# Engineering a minibinder against a folate pathway enzyme

The target was 2-amino-4-hydroxy-6-hydroxymethyldihydropteridine pyrophosphokinase from Fluviicola, an enzyme of folate synthesis.

Target sequence, possibly one domain of the protein: MVSQEKAGYNEYIYIGVGTNLGNRLEHIKQAAKELQSLGIRILRTSSIYETQAWGFESDELFLNTVFECVSSMKPLNCLKALQFVEKKMGRKKHLDSGYESRIIDLDILLFKDQRIQLPELTIPHLYITERQFVITPMHELTGSFFFHSLSVSFEELKSKFENPDFPFVVYNPPLVNE

Starting minibinder, 67 residues: QEEFTFSDVVYYLEQSDAEDDIDEARDLLKKAIKELRESGDGSEDELKSLKEFLQYFLEELEEEEEQ

Predicted structure:
Amino acid sequence: MVSQEKAGYNEYIYIGVGTNLGNRLEHIKQAAKELQSLGIRILRTSSIYETQAWGFESDELFLNTVFECVSSMKPLNCLKALQFVEKKMGRKKHLDSGYESRIIDLDILLFKDQRIQLPELTIPHLYITERQFVITPMHELTGSFFFHSLSVSFEELKSKFENPDFPFVVYNPPLVNE
Amino acid sequence: QEEFTFSDVVYYLEQSDAEDDIDEARDLLKKAIKELRESGDGSEDELKSLKEFLQYFLEELEEEEEQ
């Protein structure tokens, strides 16, 4: 009985990637390289979407994508790996304001369809069901697959946006391993 | 002869995280870094990345001591 495992999305780690500074596409490529050098293997990436900060006019548009990964790391060590990559790539020290000037943002969205509630780590990610820049790429990768940790699929989550002013695709996969 | 791999990095990280004695946790990370430096037979870029990653945990551990 192996037909129920053909999708396998409940066995993967989904990492959200965001960047809005400098050569954004190259930053995504570098983040993928850095994660893989730590043993976090990327199986697929979503398309790369460009988003605009909602609520005010901004020239600092984000690129967002999702990496579908495998790793033997436990969740907290995976988080530390992401934090290490963010720091290595240029995480700024000025933490007084909301978002700092970061080269790359890396978030664990889902971890093998588990629920994790720790002071340092909430999985599924806190805003995963509310942010179109997460939902759209997750739907691209996973379709109608039902995630028990969310009690929903991303197809269902995406259908709840009545007028999604969602970002344009600027790059189709495969981006990584080029 | 013995190859130091990604699985060994994960092992040392997990042992260090489980260690209540911060001096022992630090020594585990330092041992991992030494073994990685001495292994020398993997991809130089991968081994360097793993060493820097372990050093990051060591620095994080030392910051916790100061607080």

The site on the target comprised two helices, one bearing S37 and L38 and the other N77, K80, A81, F84, K87 and K88, together with the loop residues G39, S72, M73 and K74. The binder faced this mixture of hydrophobic and positively charged side chains with its first and third helices.

All structures and changes in binding came from computation, not from experiment. Each mutant was compared with the parent sequence, meaning the best design up to that point.

## 1. Mutant L50I, F53Y, F57K

These replacements lay in the binder's third helix. L50 had rested against target L38, F57 against target K80, and F53 among target L38, M73, K80, A81 and F84.

The mutant ranked lower and was discarded. It could not be placed reliably on the target. A hydroxyl group may have suited the largely nonpolar surroundings of position 53 poorly, but any of the replacements could have contributed.

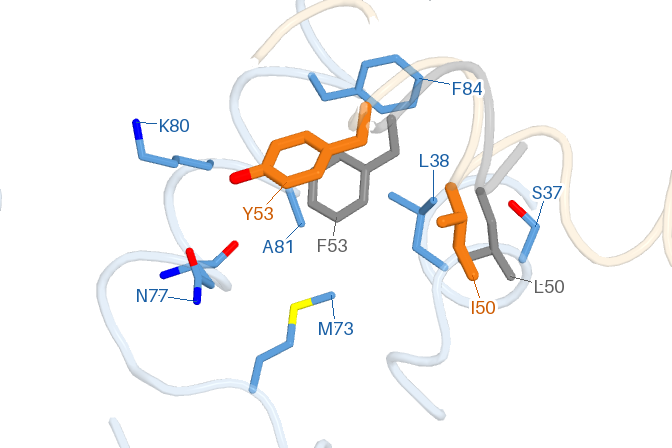
F53Y and L50I are overlaid on the parent pose near target L38, M73 and F84, with old side chains gray, new ones orange and target residues blue. The close-ups each come from a single predicted structure, whose polar contacts are dashed; the text goes by what most predictions agree on, which may be fewer bonds.

## 2. Mutant F57M

F57M exchanged the aromatic ring lying against target K80 for a flexible, unbranched side chain.

By the model, this mutant was far more likely to bind, and it became the parent sequence. M57 kept the same partner, so the contacts alone did not explain the gain. Methionine may have fitted more easily along the hydrocarbon stem of the lysine.

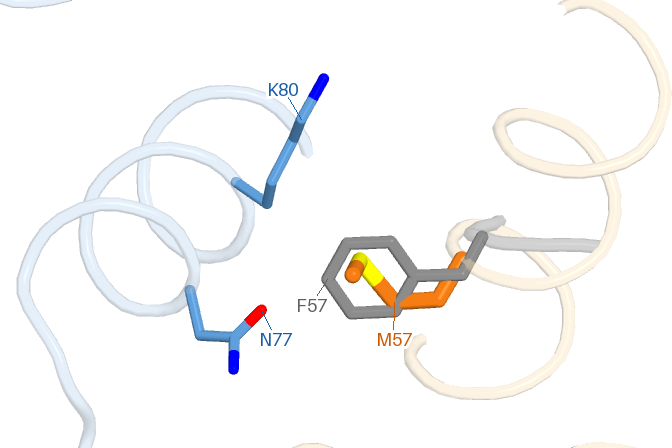
F57M is shown beside target N77 and K80.

## 3. Mutant S49T

S49T added a methyl group to a third-helix serine that had formed a hydrogen bond with target S37.

The ranking was essentially unchanged, and the parent sequence was retained. T49 lay against target S37 and L38 and hydrogen-bonded to target K88, while binder F53 lost contact with target M73. The gains and losses may have cancelled.

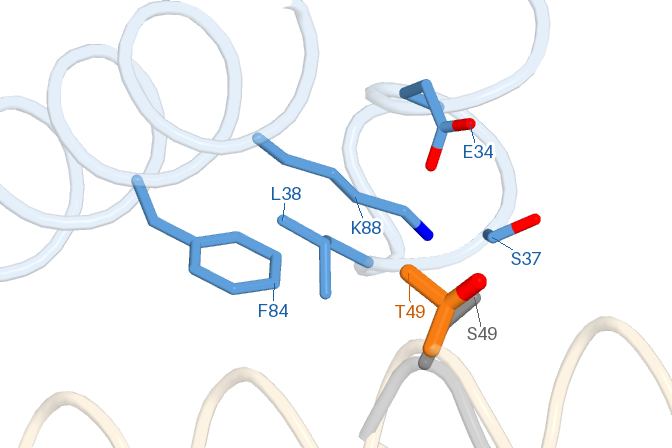
S49T is shown with target S37, L38 and K88.

## 4. Mutant V10I

In the first helix, V10I enlarged a side chain that had only grazed target S72 and M73.

The mutant ranked lower and was set aside. I10 sat more closely against both residues, and binder F6, L13 and E14 gained contacts. However, binder F6 and F53 lost target M73, and binder D17 lost its hydrogen bond to target N77. Closer local packing seemed to have come at a cost elsewhere.

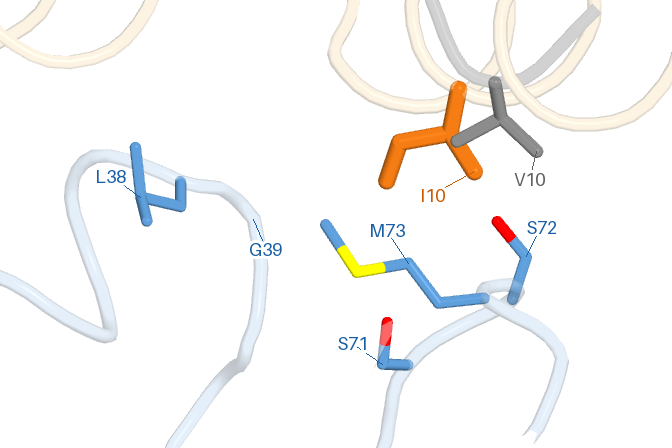
V10I is shown beside target S72 and M73.

## 5. Mutant S49R, Y56R, E59K

These replacements added positive charge to the third helix. S49 had hydrogen-bonded to target S37, Y56 had lain across target K80, F84 and K87, and E59 had just reached target K87.

The model rated the mutant far less likely to bind, and it was dropped. No dependable pose emerged. Repulsion from the target's lysines was a plausible cause, as was loss of the tyrosine ring.

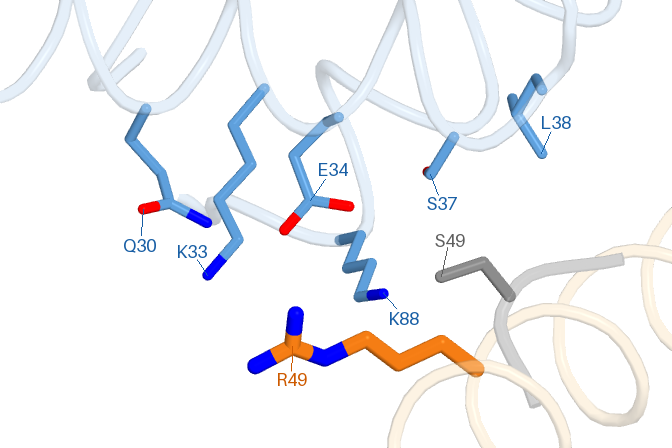
S49R is overlaid on the parent pose near target E34, S37 and K88.

## 6. Mutant S7E, V10I, L50R

S7E and V10I altered the first helix, and L50R the third. S7 had made no lasting contact, V10 had brushed target S72 and M73, and L50 had leaned on target L38.

This combination ranked higher and became the parent sequence. R50 formed a hydrogen bond to the backbone of target S37, E7 had no steady partner, and I10 touched the target only lightly. Binder E14 gained a hydrogen bond to the backbone of target K74, binder S49 gained one to target K88, and binder E46 met target S37, although some other contacts disappeared. Because V10I alone had ranked lower, the benefit probably depended on L50R, S7E or the combination.

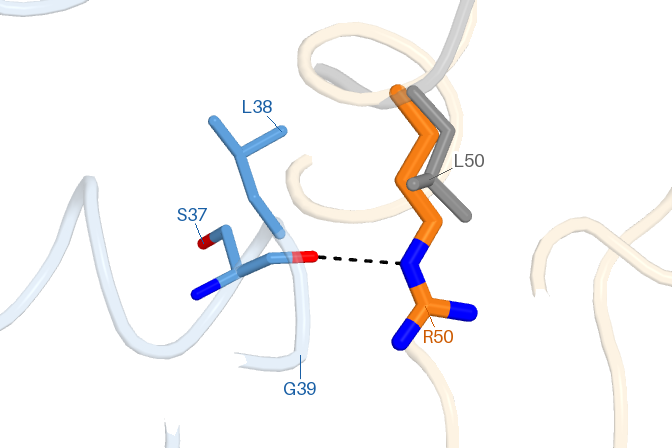
L50R is shown with target S37, L38 and G39.

## 7. Mutant E14Q, R50L, F53Y

E14Q neutralized a first-helix residue that had engaged target M73, K74 and N77. R50L removed the arginine bonded to target S37, and F53Y added a hydroxyl to the ring between target L38 and F84.

The mutant ranked far lower and was not kept. Its position on the target was uncertain. Disrupted polar contacts and a poorly accommodated tyrosine were both possible explanations.

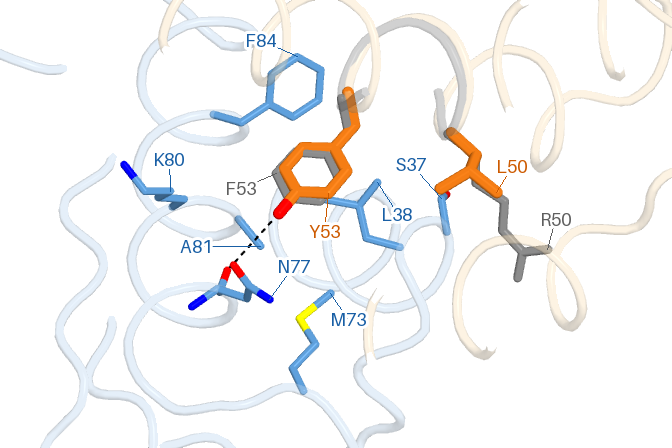
F53Y and R50L are shown with target S37, L38, A81 and F84.

## 8. Mutant V9L, E46A

V9L changed a first-helix residue with no persistent target contact, while E46A shortened a third-helix glutamate resting on target S37.

Binding was far less likely, by the model, so the parent sequence stood. A46 still touched target S37 and L9 still had no steady partner, leaving the result unexplained by contacts. Lost negative charge or altered packing within the binder might have mattered.

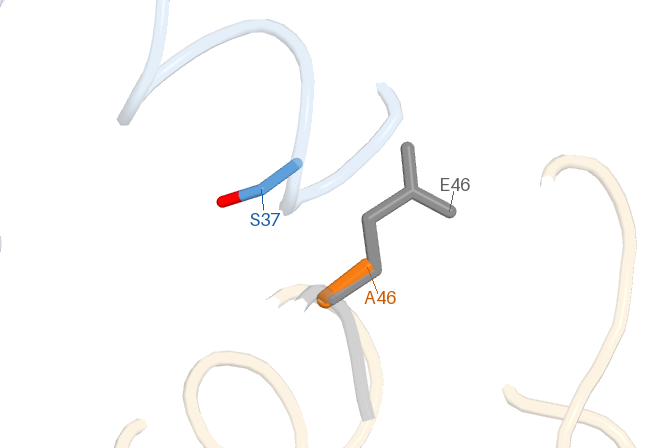
E46A is shown beside target S37.

## 9. Mutant F6M, R50T, E52M

F6M replaced a first-helix ring touching target L38 and M73, and R50T the arginine bonded to target S37. E52M replaced a third-helix glutamate that had lain against target F84 and formed a salt bridge with target K88.

The mutant ranked far lower and was discarded. In its shifted pose, M6 met target L38 and G39, T50 preserved the backbone hydrogen bond, and M52 retained target F84 without the salt bridge. The shift or the lost charge pair may have contributed.

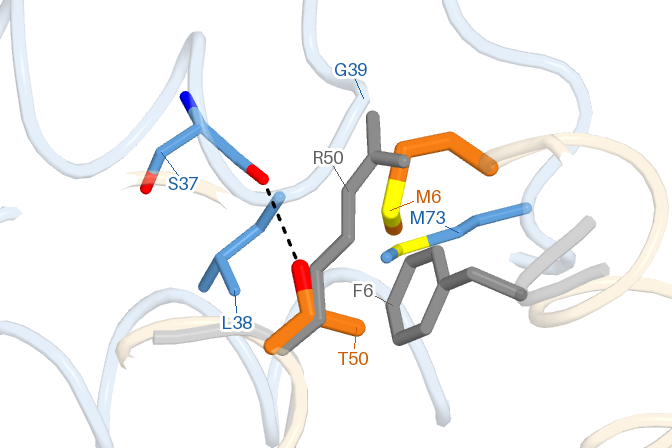
F6M and R50T are shown with target S37, L38, G39 and M73.

## 10. Mutant F6P, D27A

F6P put proline in place of the ring against target L38 and M73. D27A removed a second-helix charge that had no stable partner on the target.

By the model, this pair was far less likely to bind, and the parent sequence remained. There was no reliable pose to interpret. Either replacement might have disturbed the binder's fold, and D27A also reduced its negative charge.

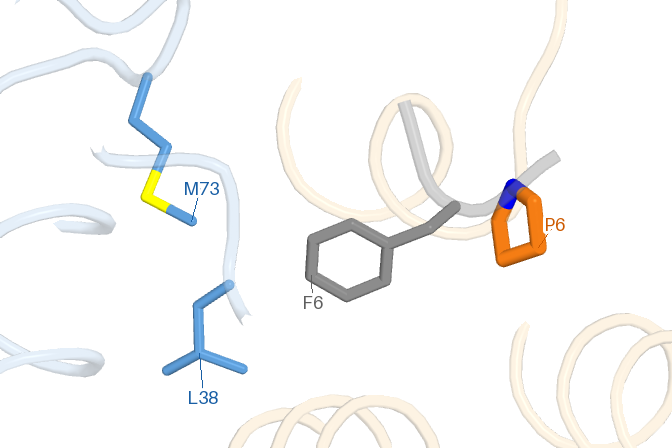
F6P is overlaid on the parent pose beside target L38 and M73.

## 11. Mutant S49R, E52M, F53V

These replacements clustered in the third helix. S49 had hydrogen-bonded to target K88, E52 had paired with the same lysine, and F53 had nestled among target L38, K80, A81 and F84.

The mutant ranked far lower and was dropped, with no convincing placement on the target. Valine probably filled less of the hydrophobic patch, while the other replacements may have made the charge near target K88 unfavorable.

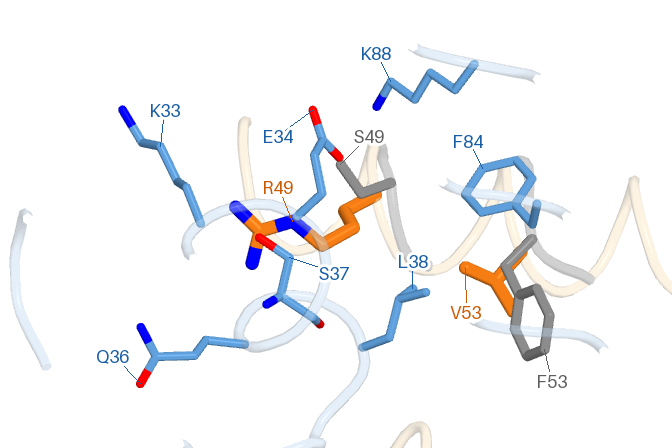
F53V and S49R are overlaid on the parent pose near target L38, F84 and K88.

## 12. Mutant E14S, E46D, R50H

Each replacement shortened a polar side chain. E14 had contacted target M73 and hydrogen-bonded to target K74 and N77, while E46 and R50 had both engaged target S37.

The model judged this mutant less likely to bind, and it was not kept. S14 retained only target K74, and D46 scarcely reached target S37. H50 kept the backbone hydrogen bond and added contact with target L38. Reduced reach at positions 14 and 46 may have outweighed the added packing.

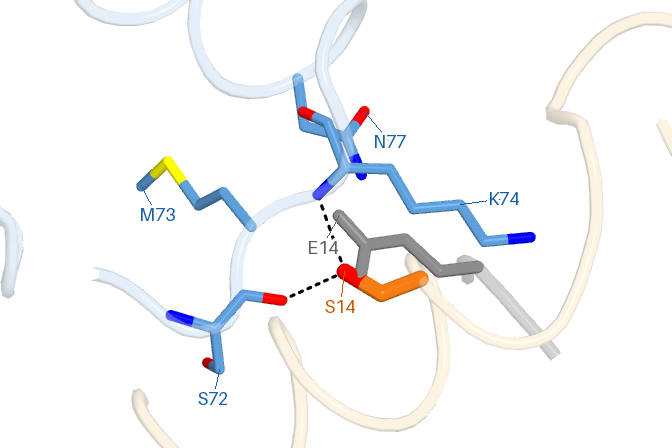
E14S is shown with target M73, K74 and N77.

## 13. Mutant E52Q

E52Q removed the charge, but preserved the shape, of the glutamate contacting target F84 and K88.

The mutant ranked about level with the parent sequence, which was retained. Q52 still lay against target F84, and a hydrogen bond to target K88 replaced the salt bridge. A neutral polar partner for this lysine therefore appeared sufficient.

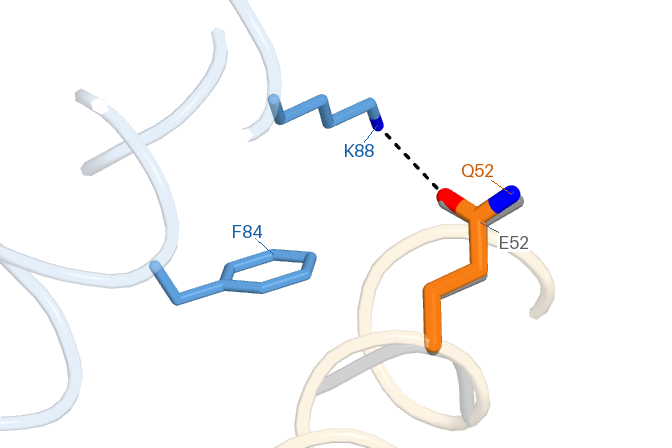
E52Q is shown beside target F84 and K88.

## 14. Mutant F6P, S43D

F6P again replaced the ring touching target L38 and M73. S43D added negative charge at a binder loop position without a steady target contact.

This pair ranked higher and became the parent sequence. P6 rested on target G39, while D43 found no lasting partner. Along the first helix, I10 settled against target M73, L13 met target N77, and D17 regained its hydrogen bond to that asparagine. Proline is often tolerated near the start of a helix and may have helped reseat this one. However, F6P had ranked far lower alongside D27A, so the accompanying replacement evidently mattered, and proline alone could not be credited.

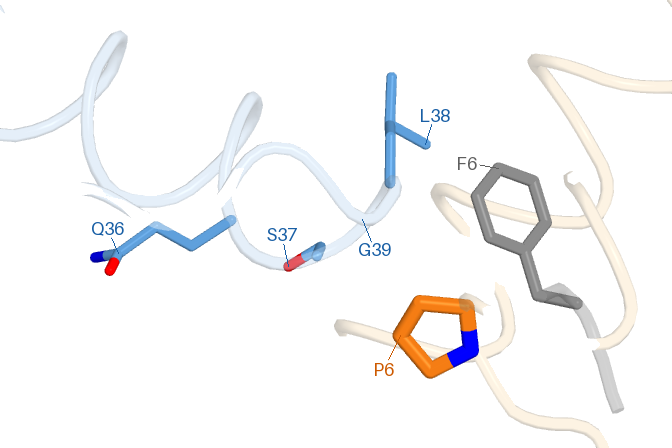
F6P is shown near target S37, L38 and G39, with the previous binder overlaid on the new pose.

## 15. Mutant P6N, D45Y, F53I

P6N replaced the proline against target G39, and D45Y a third-helix aspartate that had grazed target K33. F53I put a branched side chain in place of the ring between target L38 and F84.

The mutant was far less likely to bind, by the model, and was discarded. No trustworthy pose was obtained. Loss of the ring was a reasonable suspect, although its effect could not be separated from the others.

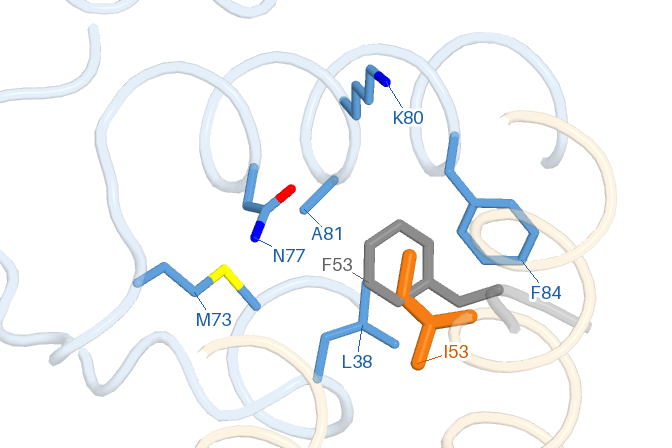
F53I is shown with target L38, K80, A81 and F84.

## 16. Mutant F53M, Y56F

F53M replaced the ring contacting target L38, K80, A81 and F84, while Y56F removed the hydroxyl from a tyrosine lying on target F84.

The mutant ranked far lower, leaving the parent sequence in place. Its pose was unresolved. Methionine, although favored at position 57, may have lacked the broad, rigid surface suited to position 53. A role for the tyrosine hydroxyl could not be excluded.

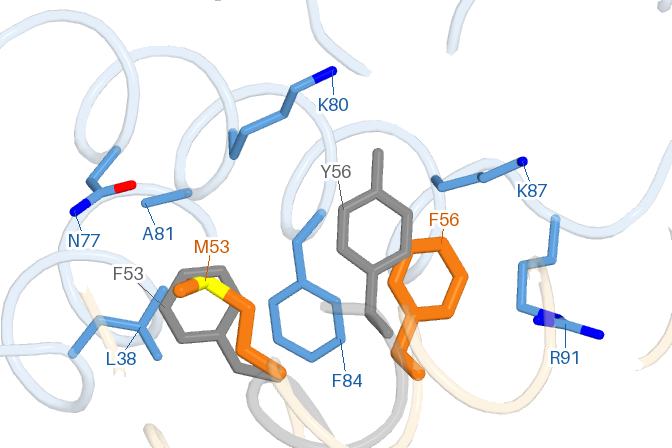
F53M and Y56F are shown with target L38, K80, F84 and K87.

## The resulting design and what the target favored

The best design was mutant 14, which carried F6P, S7E, V10I, S43D, L50R and F57M. It ranked far higher than the starting design, and its interface was predicted with confidence.

Final sequence: QEEFTPEDVIYYLEQSDAEDDIDEARDLLKKAIKELRESGDGDEDELKSRKEFLQYMLEELEEEEEQ

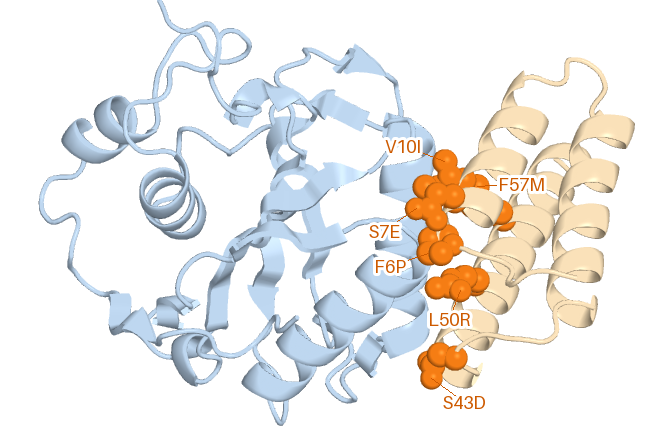
The final complex is shown with the target pale blue, the binder pale orange and the side chains that differ from the start as orange spheres.

The predictions favored a hydrophobic center on the binder's third helix: F53 among target L38, K80, A81 and F84, Y56 against target F84, and a flexible M57 along target K80. F57M was the only improvement traced to a single replacement.

Around this center, the favored side chains were polar and often acidic. Binder E46 and R50 reached target S37, binder S49 hydrogen-bonded to target E34 and K88, and binder E60 formed a salt bridge with target K80. Either glutamate or glutamine served at position 52. On the first helix, the preferred design placed nonpolar P6, I10 and L13 against target G39, M73 and N77, respectively, with acidic E14 and D17 bonding to target K74 and N77.

The predictions argued against replacing F53, since every mutant that did so ranked lower and lacked a reliable pose. They also disfavored positive charge at binder positions 49, 56 and 59, which faced target lysines, and shorter side chains at positions 14 and 46. These cautions all came from combined replacements and remained inferences. Overall, the model favored an aromatic anchor with flexible packing beside it, bordered by polar groups long enough to reach their partners.